The target is a DUF4158 domain-containing protein from a Poribacteria bacterium.

Target sequence: MPKPTASTTYFFTQAEHEILKSICAYMVGVPCDTALDIPVITIDTFVKQLPKTLRTQLRFALFLFQWAPVIFIGKLRHFTQLDPPDAVRYIDTWAKSRLGVRRKLFRGLRDIAFLGYYSAR

Starting minibinder sequence: MLKKLIKKQKENKKIMKIILKLIKKKEKNGAIVAYSAFALFILQNPEIEEEYKKIVFKYSGDEHKEEAKEELKEAKKFKKEVKKELKK

Here is the predicted structure of the unmutated complex.
């Protein structure tokens, strides 16, 4: 009887999973802890079934979201390094951006976080 | 309890296949907007629908409230499309 070492193949990296976990926490309003591990795995499972163009857009959105606090709120920190007040303000800059593409990327991340969190319940 | 979980998983899997089919059909129009269609799992559970609406309006603020209303109309329209595909 083989050990269950055959892992589920994830689309997102572990670093991307941490970004998604933090997004879930802020978007839904819950603590960022291990209770979000299953929601994040659910997101990964759904996203890897999406068309390549959408998967690529989501990966790009995560990259921008993690790295752009320097650009949009003048902090020398990635999104996951932000203190809660700064993270909330940063998220608000995406949600209410004058750039329609930025608002649409945010809404995609929001919907996926919501899907992951609530579809596992 | 186990039968209820298995039925929920089978139903979610079927709905997911339909959603993926519709997203592929709408590829150019739905790159980012297609993500709002994922709320369909949530709309099957009315209590979760209220939480979804709260989050949509929370982040739109007054500044983009009309866009948020359009977003919810699109989700409702997509829900109808999924329901039609389920009946086939």
């Amino acid at each position: 009887m083989p050990k269950p070492t055959a892992s589920t193949t994830y689309f997102f990296t572990q670093a991307e999973h941490e970004i998604l976990k933090s997004i879930c926490a802020y978007m839904v309003g819950v603590p960022c802890d291990t209770a979000l591990d299953i929601p994040v795995i659910t997101i990964d499972t759904f996203v890897k079934q999406l068309p390549k163009t959408l998967r690529t857009q989501l990966r790009f959105a995560l990259f921008l979201f993690q790295w752009a606090p320097v650009i949009f709120i003048g902090k020398l920190r990635h999104f996951t390094q932000l203190d809660p007040p700064d993270a909330v303000r940063y998220i608000d800059t995406w949600a209410k951006s004058r750039l329609g593409v930025r608002r649409k990327l945010f809404r995609g991340l929001r919907d996926i976080a919501f899907l992951g969190y609530y579809s596992a319940r | 309890m186990l039968k209820k979980l298995i039925k929920k998983q089978k139903e979610n899997k079927k709905i997911m296949k339909i959603i993926l089919k519709l997203i592929k059909k709408k590829e150019k129009n739905g790159a980012i907007v297609a993500y709002s269609a994922f709320a369909l799992f949530i709309l099957q559970n009315p209590e979760i629908e209220e939480e979804y609406k709260k989050i949509v309006f929370k982040y739109s603020g007054d500044e983009h409230k009309e866009e948020a209303k359009e977003e919810l109309k699109e989700a409702k329209k997509f829900k109808k499309e999924v329901k039609k595909e389920l009946k086939k």

All structures and outcomes here are computed predictions rather than measurements, so real binding may differ.

## Candidate 1: E71→I

With E71→I in binder helix 4, predicted affinity falls sharply, and the starting design remains the incumbent, the best so far. E71 forms salt bridges with target R107 and R110, despite lying near the like-charged target D111. The mutant cannot be docked with confidence, so it is unclear whether the lost charge or isoleucine itself is responsible.

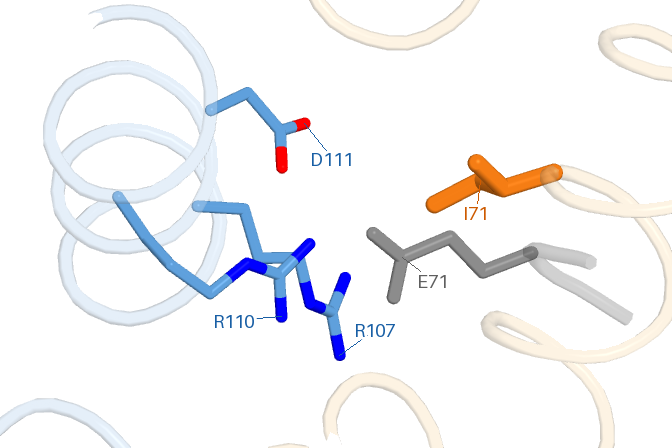
E71→I beside target R107, R110 and D111, with the old side chain gray, the new one orange and target residues blue. Only one of the repeated predictions is pictured each time, with dashes for its possible hydrogen bonds; the discussion ignores those that don't recur across predictions.

## Candidate 2: I48→L

I48→L in helix 3 ranks far higher and becomes the incumbent. Isoleucine touches target F114 and Y118, while leucine keeps only Y118. The whole binder shifts: its I32 and V33 meet target L54, and its F38 leaves target F46. The gain may come from this new seating, since position 48 finds no new partner.

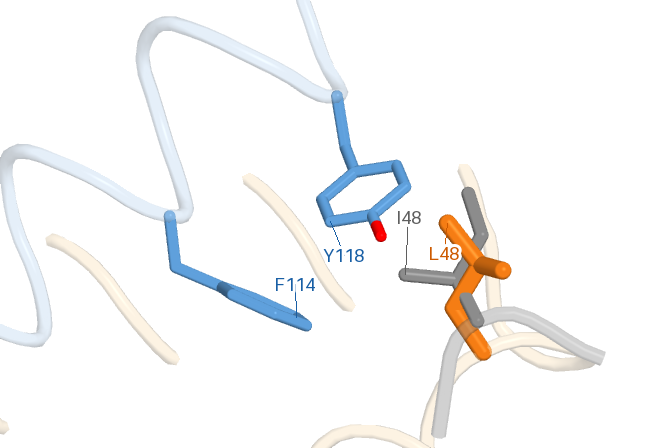
I48→L with target F114 and Y118.

## Candidate 3: I32→V, S36→F

Pairing I32→V with S36→F in helix 2 makes predicted binding much weaker, and neither is kept. The shorter valine loses target L54, while phenylalanine lies against target F46, as serine did. Binder V33 and A37 also lose contacts, which suggests that the large ring displaces the helix, though this pair cannot isolate the cause.

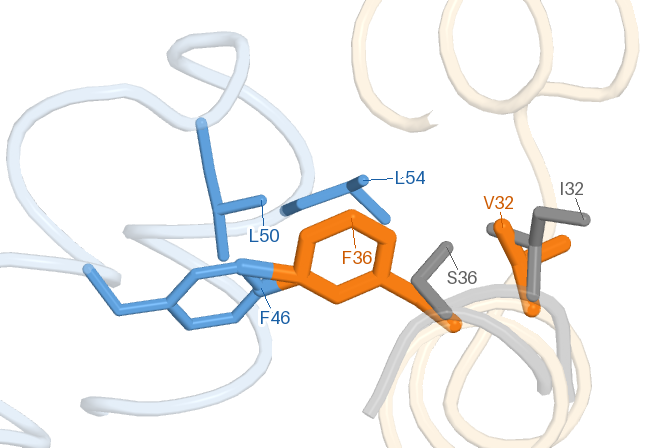
S36→F and I32→V near target F46, L50 and L54.

## Candidate 4: G30→I, A34→S

The predicted effect of G30→I and A34→S, both in helix 2, is positive, and both join the incumbent. Where glycine only grazed target Q57, I30 hydrogen bonds to it through the backbone and nestles against target L58, K104 and L105. S34 preserves alanine's contact with target D111 and adds a hydrogen bond. Added nonpolar burial and the new polar pairing could each contribute.

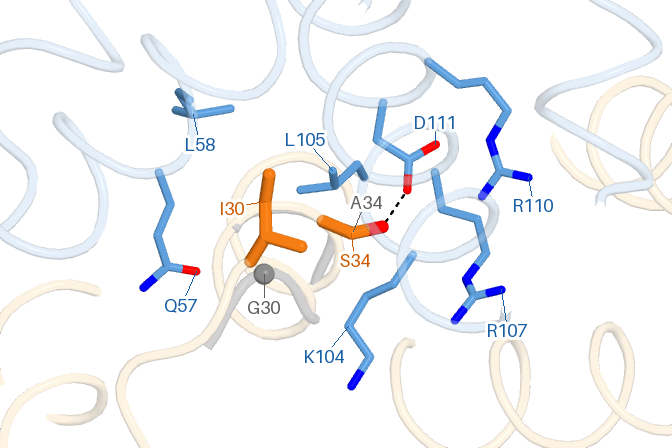
G30→I and A34→S among target Q57, L58, K104, L105 and D111.

## Candidate 5: A31→V, I32→V, E71→D

Combining A31→V, I32→V and E71→D leaves predicted affinity about the same, so the incumbent stays. V31 rests more fully on target K104 than alanine does, V32 still reaches target L54, and D71 retains the salt bridge to target R107. These conservative swaps seem to preserve the existing chemistry.

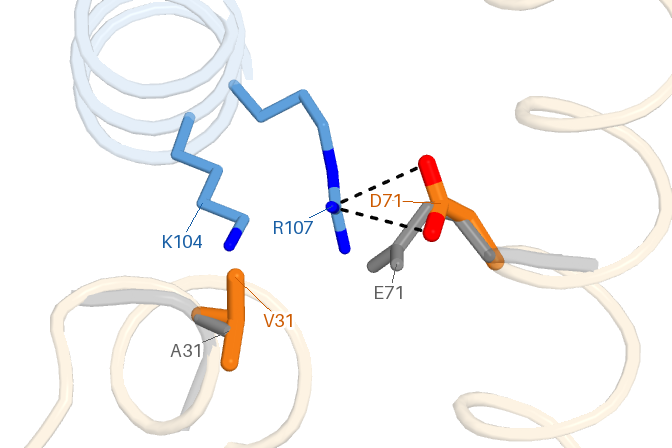
E71→D and A31→V with target K104 and R107.

## Candidate 6: S36→F

On its own, S36→F ranks far lower and is dropped. Serine sits against target F46, whereas the ring now finds no stable partner, and binder I30 and V33 lose target K104 and L58, respectively. The site probably lacks room for so much bulk, which could also account for candidate 3.

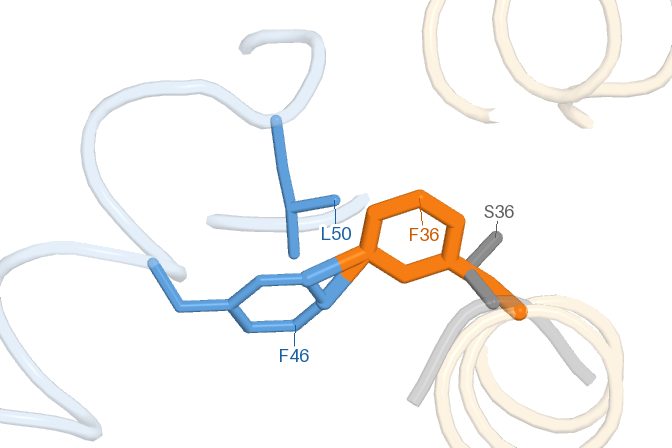
S36→F beside target F46 and L50.

## Candidate 7: I18→V, Y59→W, H64→G

Together, I18→V, Y59→W and H64→G have a neutral predicted effect and are not adopted. Position 18 in helix 1 makes no lasting target contact either way. In helix 3, W59 keeps target M27, I91 and F106 while trading A95 for D92. Glycine in the following loop gives up histidine's contacts with target K96, S97 and R103, so those appear dispensable or are offset elsewhere.

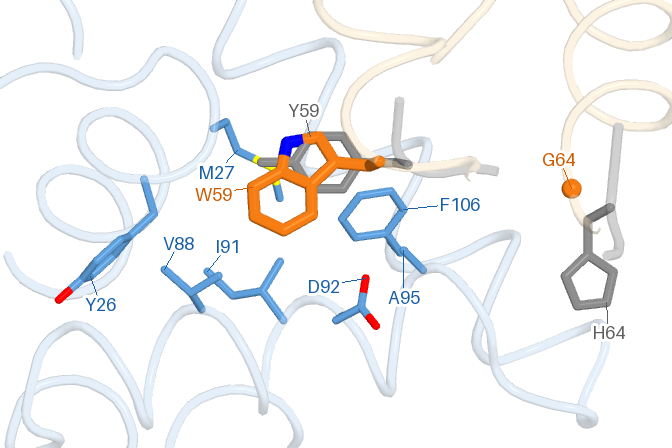
Y59→W and H64→G with target M27, I91, D92, A95 and F106.

## Candidate 8: E51→M, K58→Q, H64→E

A design carrying E51→M, K58→Q and H64→E is expected to be a weaker binder, and the incumbent stands. In helix 3, M51 gains packing on target Y118 and Q58 loses a faint contact with target K96. E64 lacks histidine's hydrogen bonds to the target backbone, and binder E71 loses its salt bridge to target R107. Since candidate 7 tolerates losing histidine, that alone is an unlikely explanation.

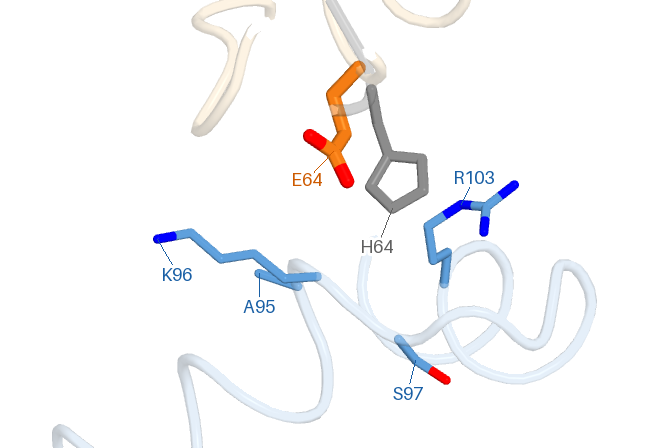
H64→E near target A95, K96, S97 and R103.

## Candidate 9: L40→V, H64→W, E71→W

With L40→V, H64→W and E71→W, the design ranks level with the incumbent and does not replace it. V40 in helix 2 keeps target L115 but loses F46, and W64 holds histidine's place against target K96 and R103. W71 exchanges the salt bridge for packing on target R107 and D111, so a charge at 71 does not look essential in this background.

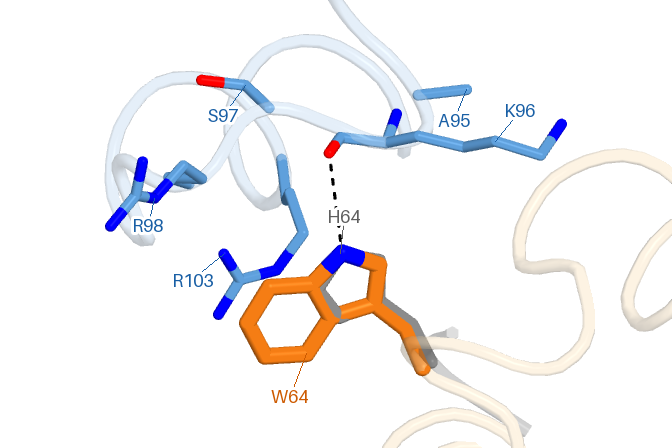
H64→W beside target K96, S97 and R103.

## Candidate 10: K28→T, F41→H

Predicted affinity falls with K28→T and F41→H, and both are discarded. In the loop before helix 2, threonine keeps the backbone hydrogen bond to target Q57 but loses lysine's packing on target P51 and L54. H41 adds target Y118 and S119 to phenylalanine's partners, F114 and L115. The cost may lie in the shorter loop residue or in a polar ring on a greasy patch.

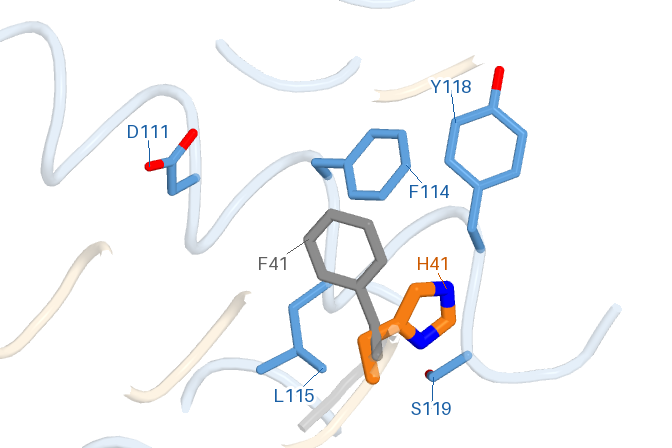
F41→H among target F114, L115, Y118 and S119.

## Candidate 11: A37→G

A37→G in helix 2 has a strongly negative predicted effect, so alanine stays. Its methyl group fits among target F46, D111, I112 and L115, while glycine merely brushes D111 and L115. Removing the methyl probably leaves a cavity and may also loosen the helix.

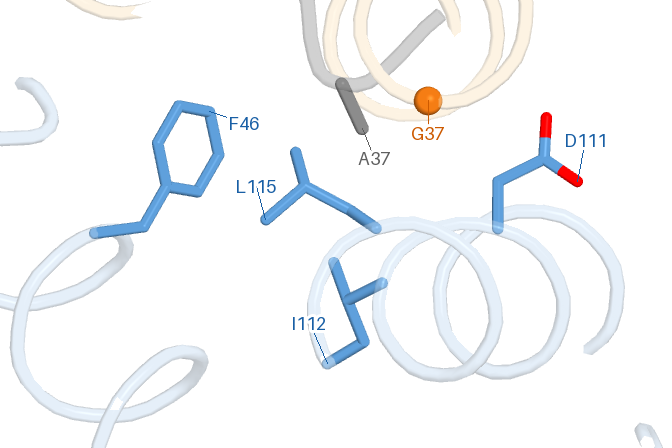
A37→G with target F46, D111, I112 and L115.

## Candidate 12: K28→M, A37→L

K28→M plus A37→L ranks far lower, leaving the incumbent in place. Methionine reproduces lysine's contacts, which points suspicion at leucine without proving it. L37 still touches target F46, I112 and L115 but loses D111, and binder Y52 loses its hydrogen bond to target R110. A side chain larger than alanine may wedge the surfaces apart.

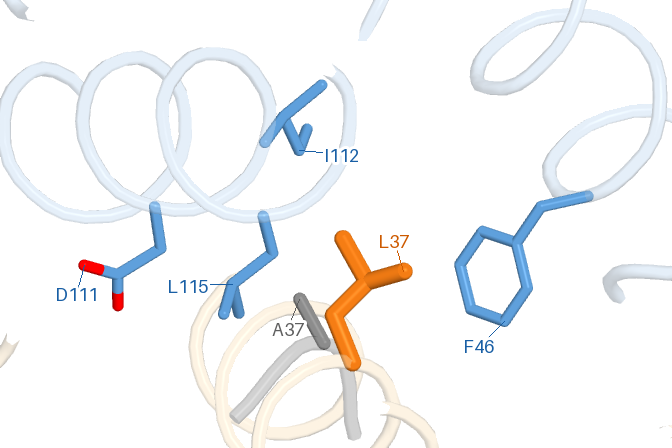
A37→L amid target F46, D111, I112 and L115.

## Candidate 13: Y59→W

Y59→W alone leaves predicted binding essentially unchanged and is not carried forward. Tryptophan shares tyrosine's contacts with target I91, A95 and F106, swaps M27 for D92, and adds a backbone hydrogen bond to target K96. This site apparently accepts a larger ring without rewarding it.

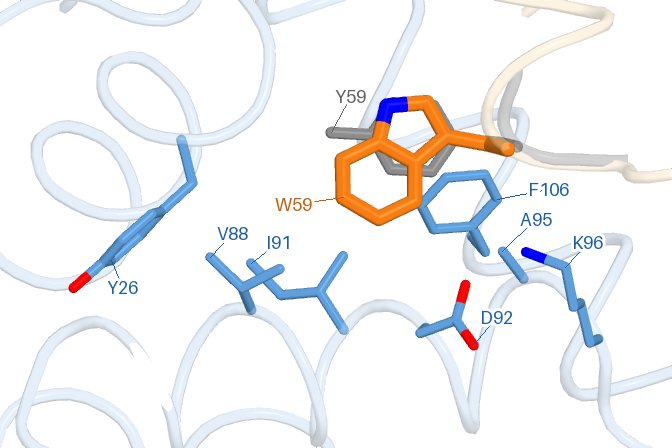
Y59→W near target I91, D92, A95, K96 and F106.

## Candidate 14: S34→K, Y52→N

Predicted binding is far weaker with S34→K and Y52→N, and neither is retained. K34 still touches target D111, now hydrogen bonding through the backbone. In helix 3, Y52 hydrogen bonds to target R110 and D111 and leans on F114, and asparagine maintains none of this. Either mutation could upset the arrangement around target D111.

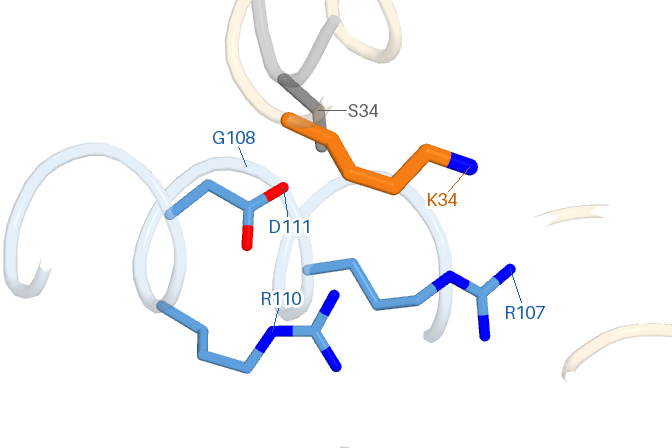
S34→K beside target R107, G108, R110 and D111.

## Candidate 15: Y52→N

By itself, Y52→N again ranks far lower, so tyrosine remains. Asparagine only skims target F114 and, although polar, seems too short to hydrogen bond with target R110 and D111. This mutation suffices for a large loss, leaving the effect of S34→K unresolved.

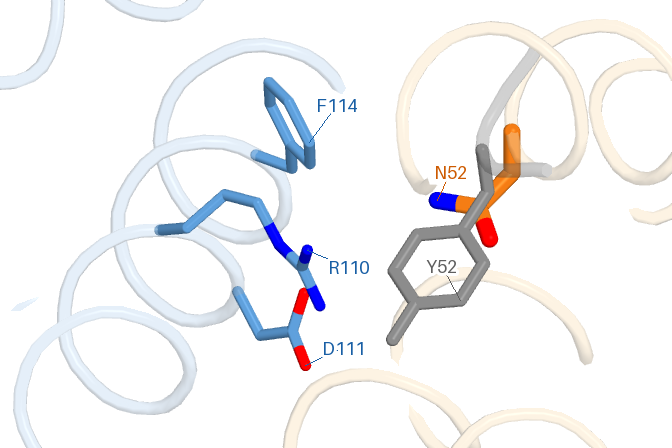
Y52→N with target R110, D111 and F114.

## Candidate 16: V33→S, Y59→D, S60→V

When V33→S, Y59→D and S60→V come together, predicted affinity falls steeply, and the incumbent holds. Serine gives up most of valine's packing on target L50, L54 and L58. D59 keeps target F106 and gains a salt bridge to R110, but loses M27, I91 and A95. Position 60 stays marginal to the interface. A hydroxyl facing leucines is a plausible cost, though the three effects cannot be separated.

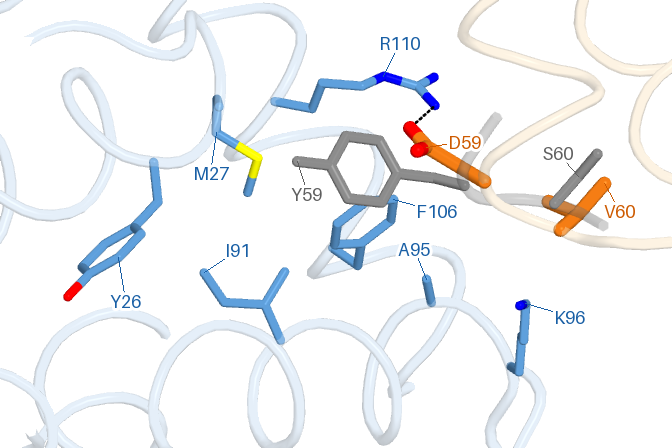
Y59→D and S60→V near target M27, I91, A95, K96, F106 and R110.

## Candidate 17: N29→M

The loop mutation N29→M makes no appreciable difference to predicted affinity and is set aside. Asparagine lightly touches target L54, Q57 and K104, and methionine just reaches the first two. The position seems too peripheral for extra hydrophobicity to help.

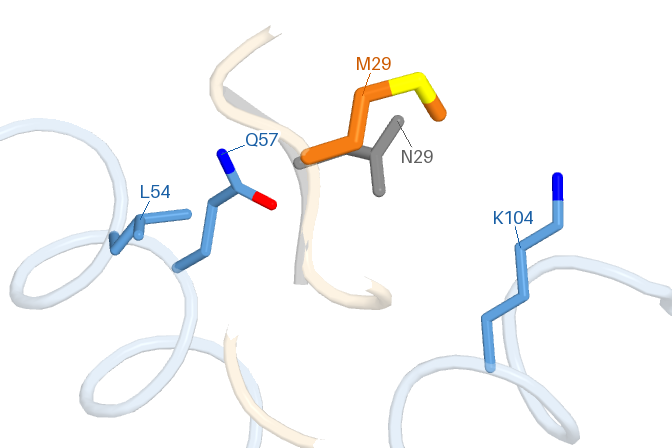
N29→M beside target L54, Q57 and K104.

## Candidate 18: Y52→L

The Y52→L variant is expected to be a much weaker binder and is rejected. Leucine preserves packing on target F114 but cannot make tyrosine's hydrogen bonds to target R110 and D111. Hydrophobic contact alone appears insufficient, so tyrosine's reach and hydroxyl probably both matter.

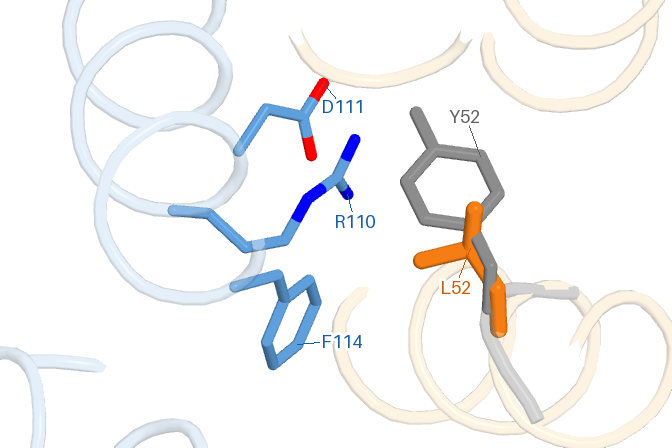
Y52→L against target R110, D111 and F114.

## Candidate 19: A31→E, L40→Y, Y59→Q

With A31→E, L40→Y and Y59→Q, predicted affinity rises, and all three enter the incumbent. E31 settles against target K104, which alanine only grazed; their charges are complementary, though no salt bridge is modelled. Y40 keeps target L115 and exchanges F46 for S119. Q59 gives up target M27, I91 and A95 but retains F106, hydrogen bonding to R110 and, through the backbone, to K96. Binder N45 also gains a hydrogen bond to the backbone of target Y118. The new polar contacts may outweigh the lost packing, but no single mutation can take the credit.

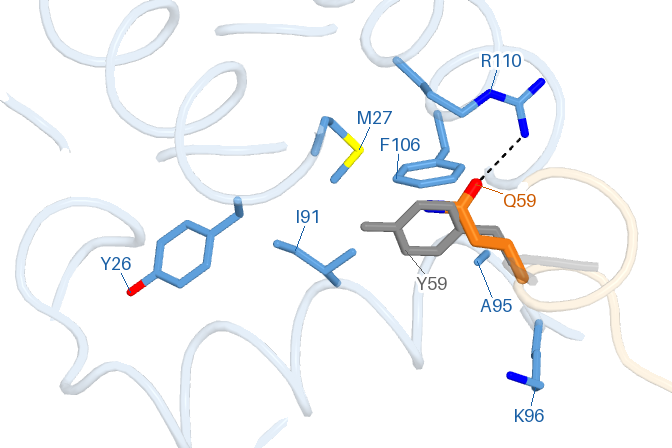
Y59→Q with target M27, I91, A95, K96, F106 and R110.

## The final design and what this target favors

Candidate 19 is the best overall, ranking far higher than the start, with a confidently predicted interface. It carries G30→I, A31→E, A34→S, L40→Y, I48→L and Y59→Q.

Final sequence: MLKKLIKKQKENKKIMKIILKLIKKKEKNIEIVSYSAFAYFILQNPELEEEYKKIVFKQSGDEHKEEAKEELKEAKKFKKEVKKELKK

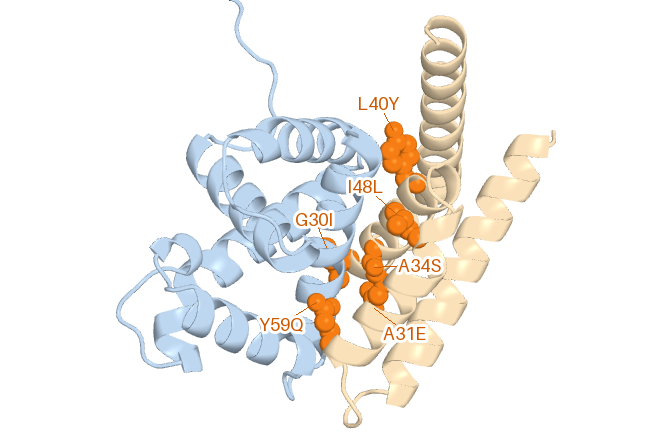
The final complex, with the target pale blue, the binder pale orange and side chains that differ from the start as orange spheres.

The predictions favor an interface carried by binder helices 2 and 3. The clearest preferences are alanine at 37, sized for the space beside target I112 and L115; tyrosine at 52, linking target R110, D111 and F114; and leucine at 48, against target Y118. Grouped mutations give less direct support for nonpolar I30 and V33 on the target's leucines, F41 on target F114 and L115, and a small hydrogen bond donor at 34 facing target D111. E31, Y40 and Q59 are favored as a set.

Binder positions 29, 59, 64 and 71 accept some variety, although isoleucine at 71 is strongly disfavored in the starting design. Above all, the predictions argue against a bulky ring at 36, shrinking or probably enlarging A37, and replacing Y52 with a shorter side chain that offers only polarity or only packing.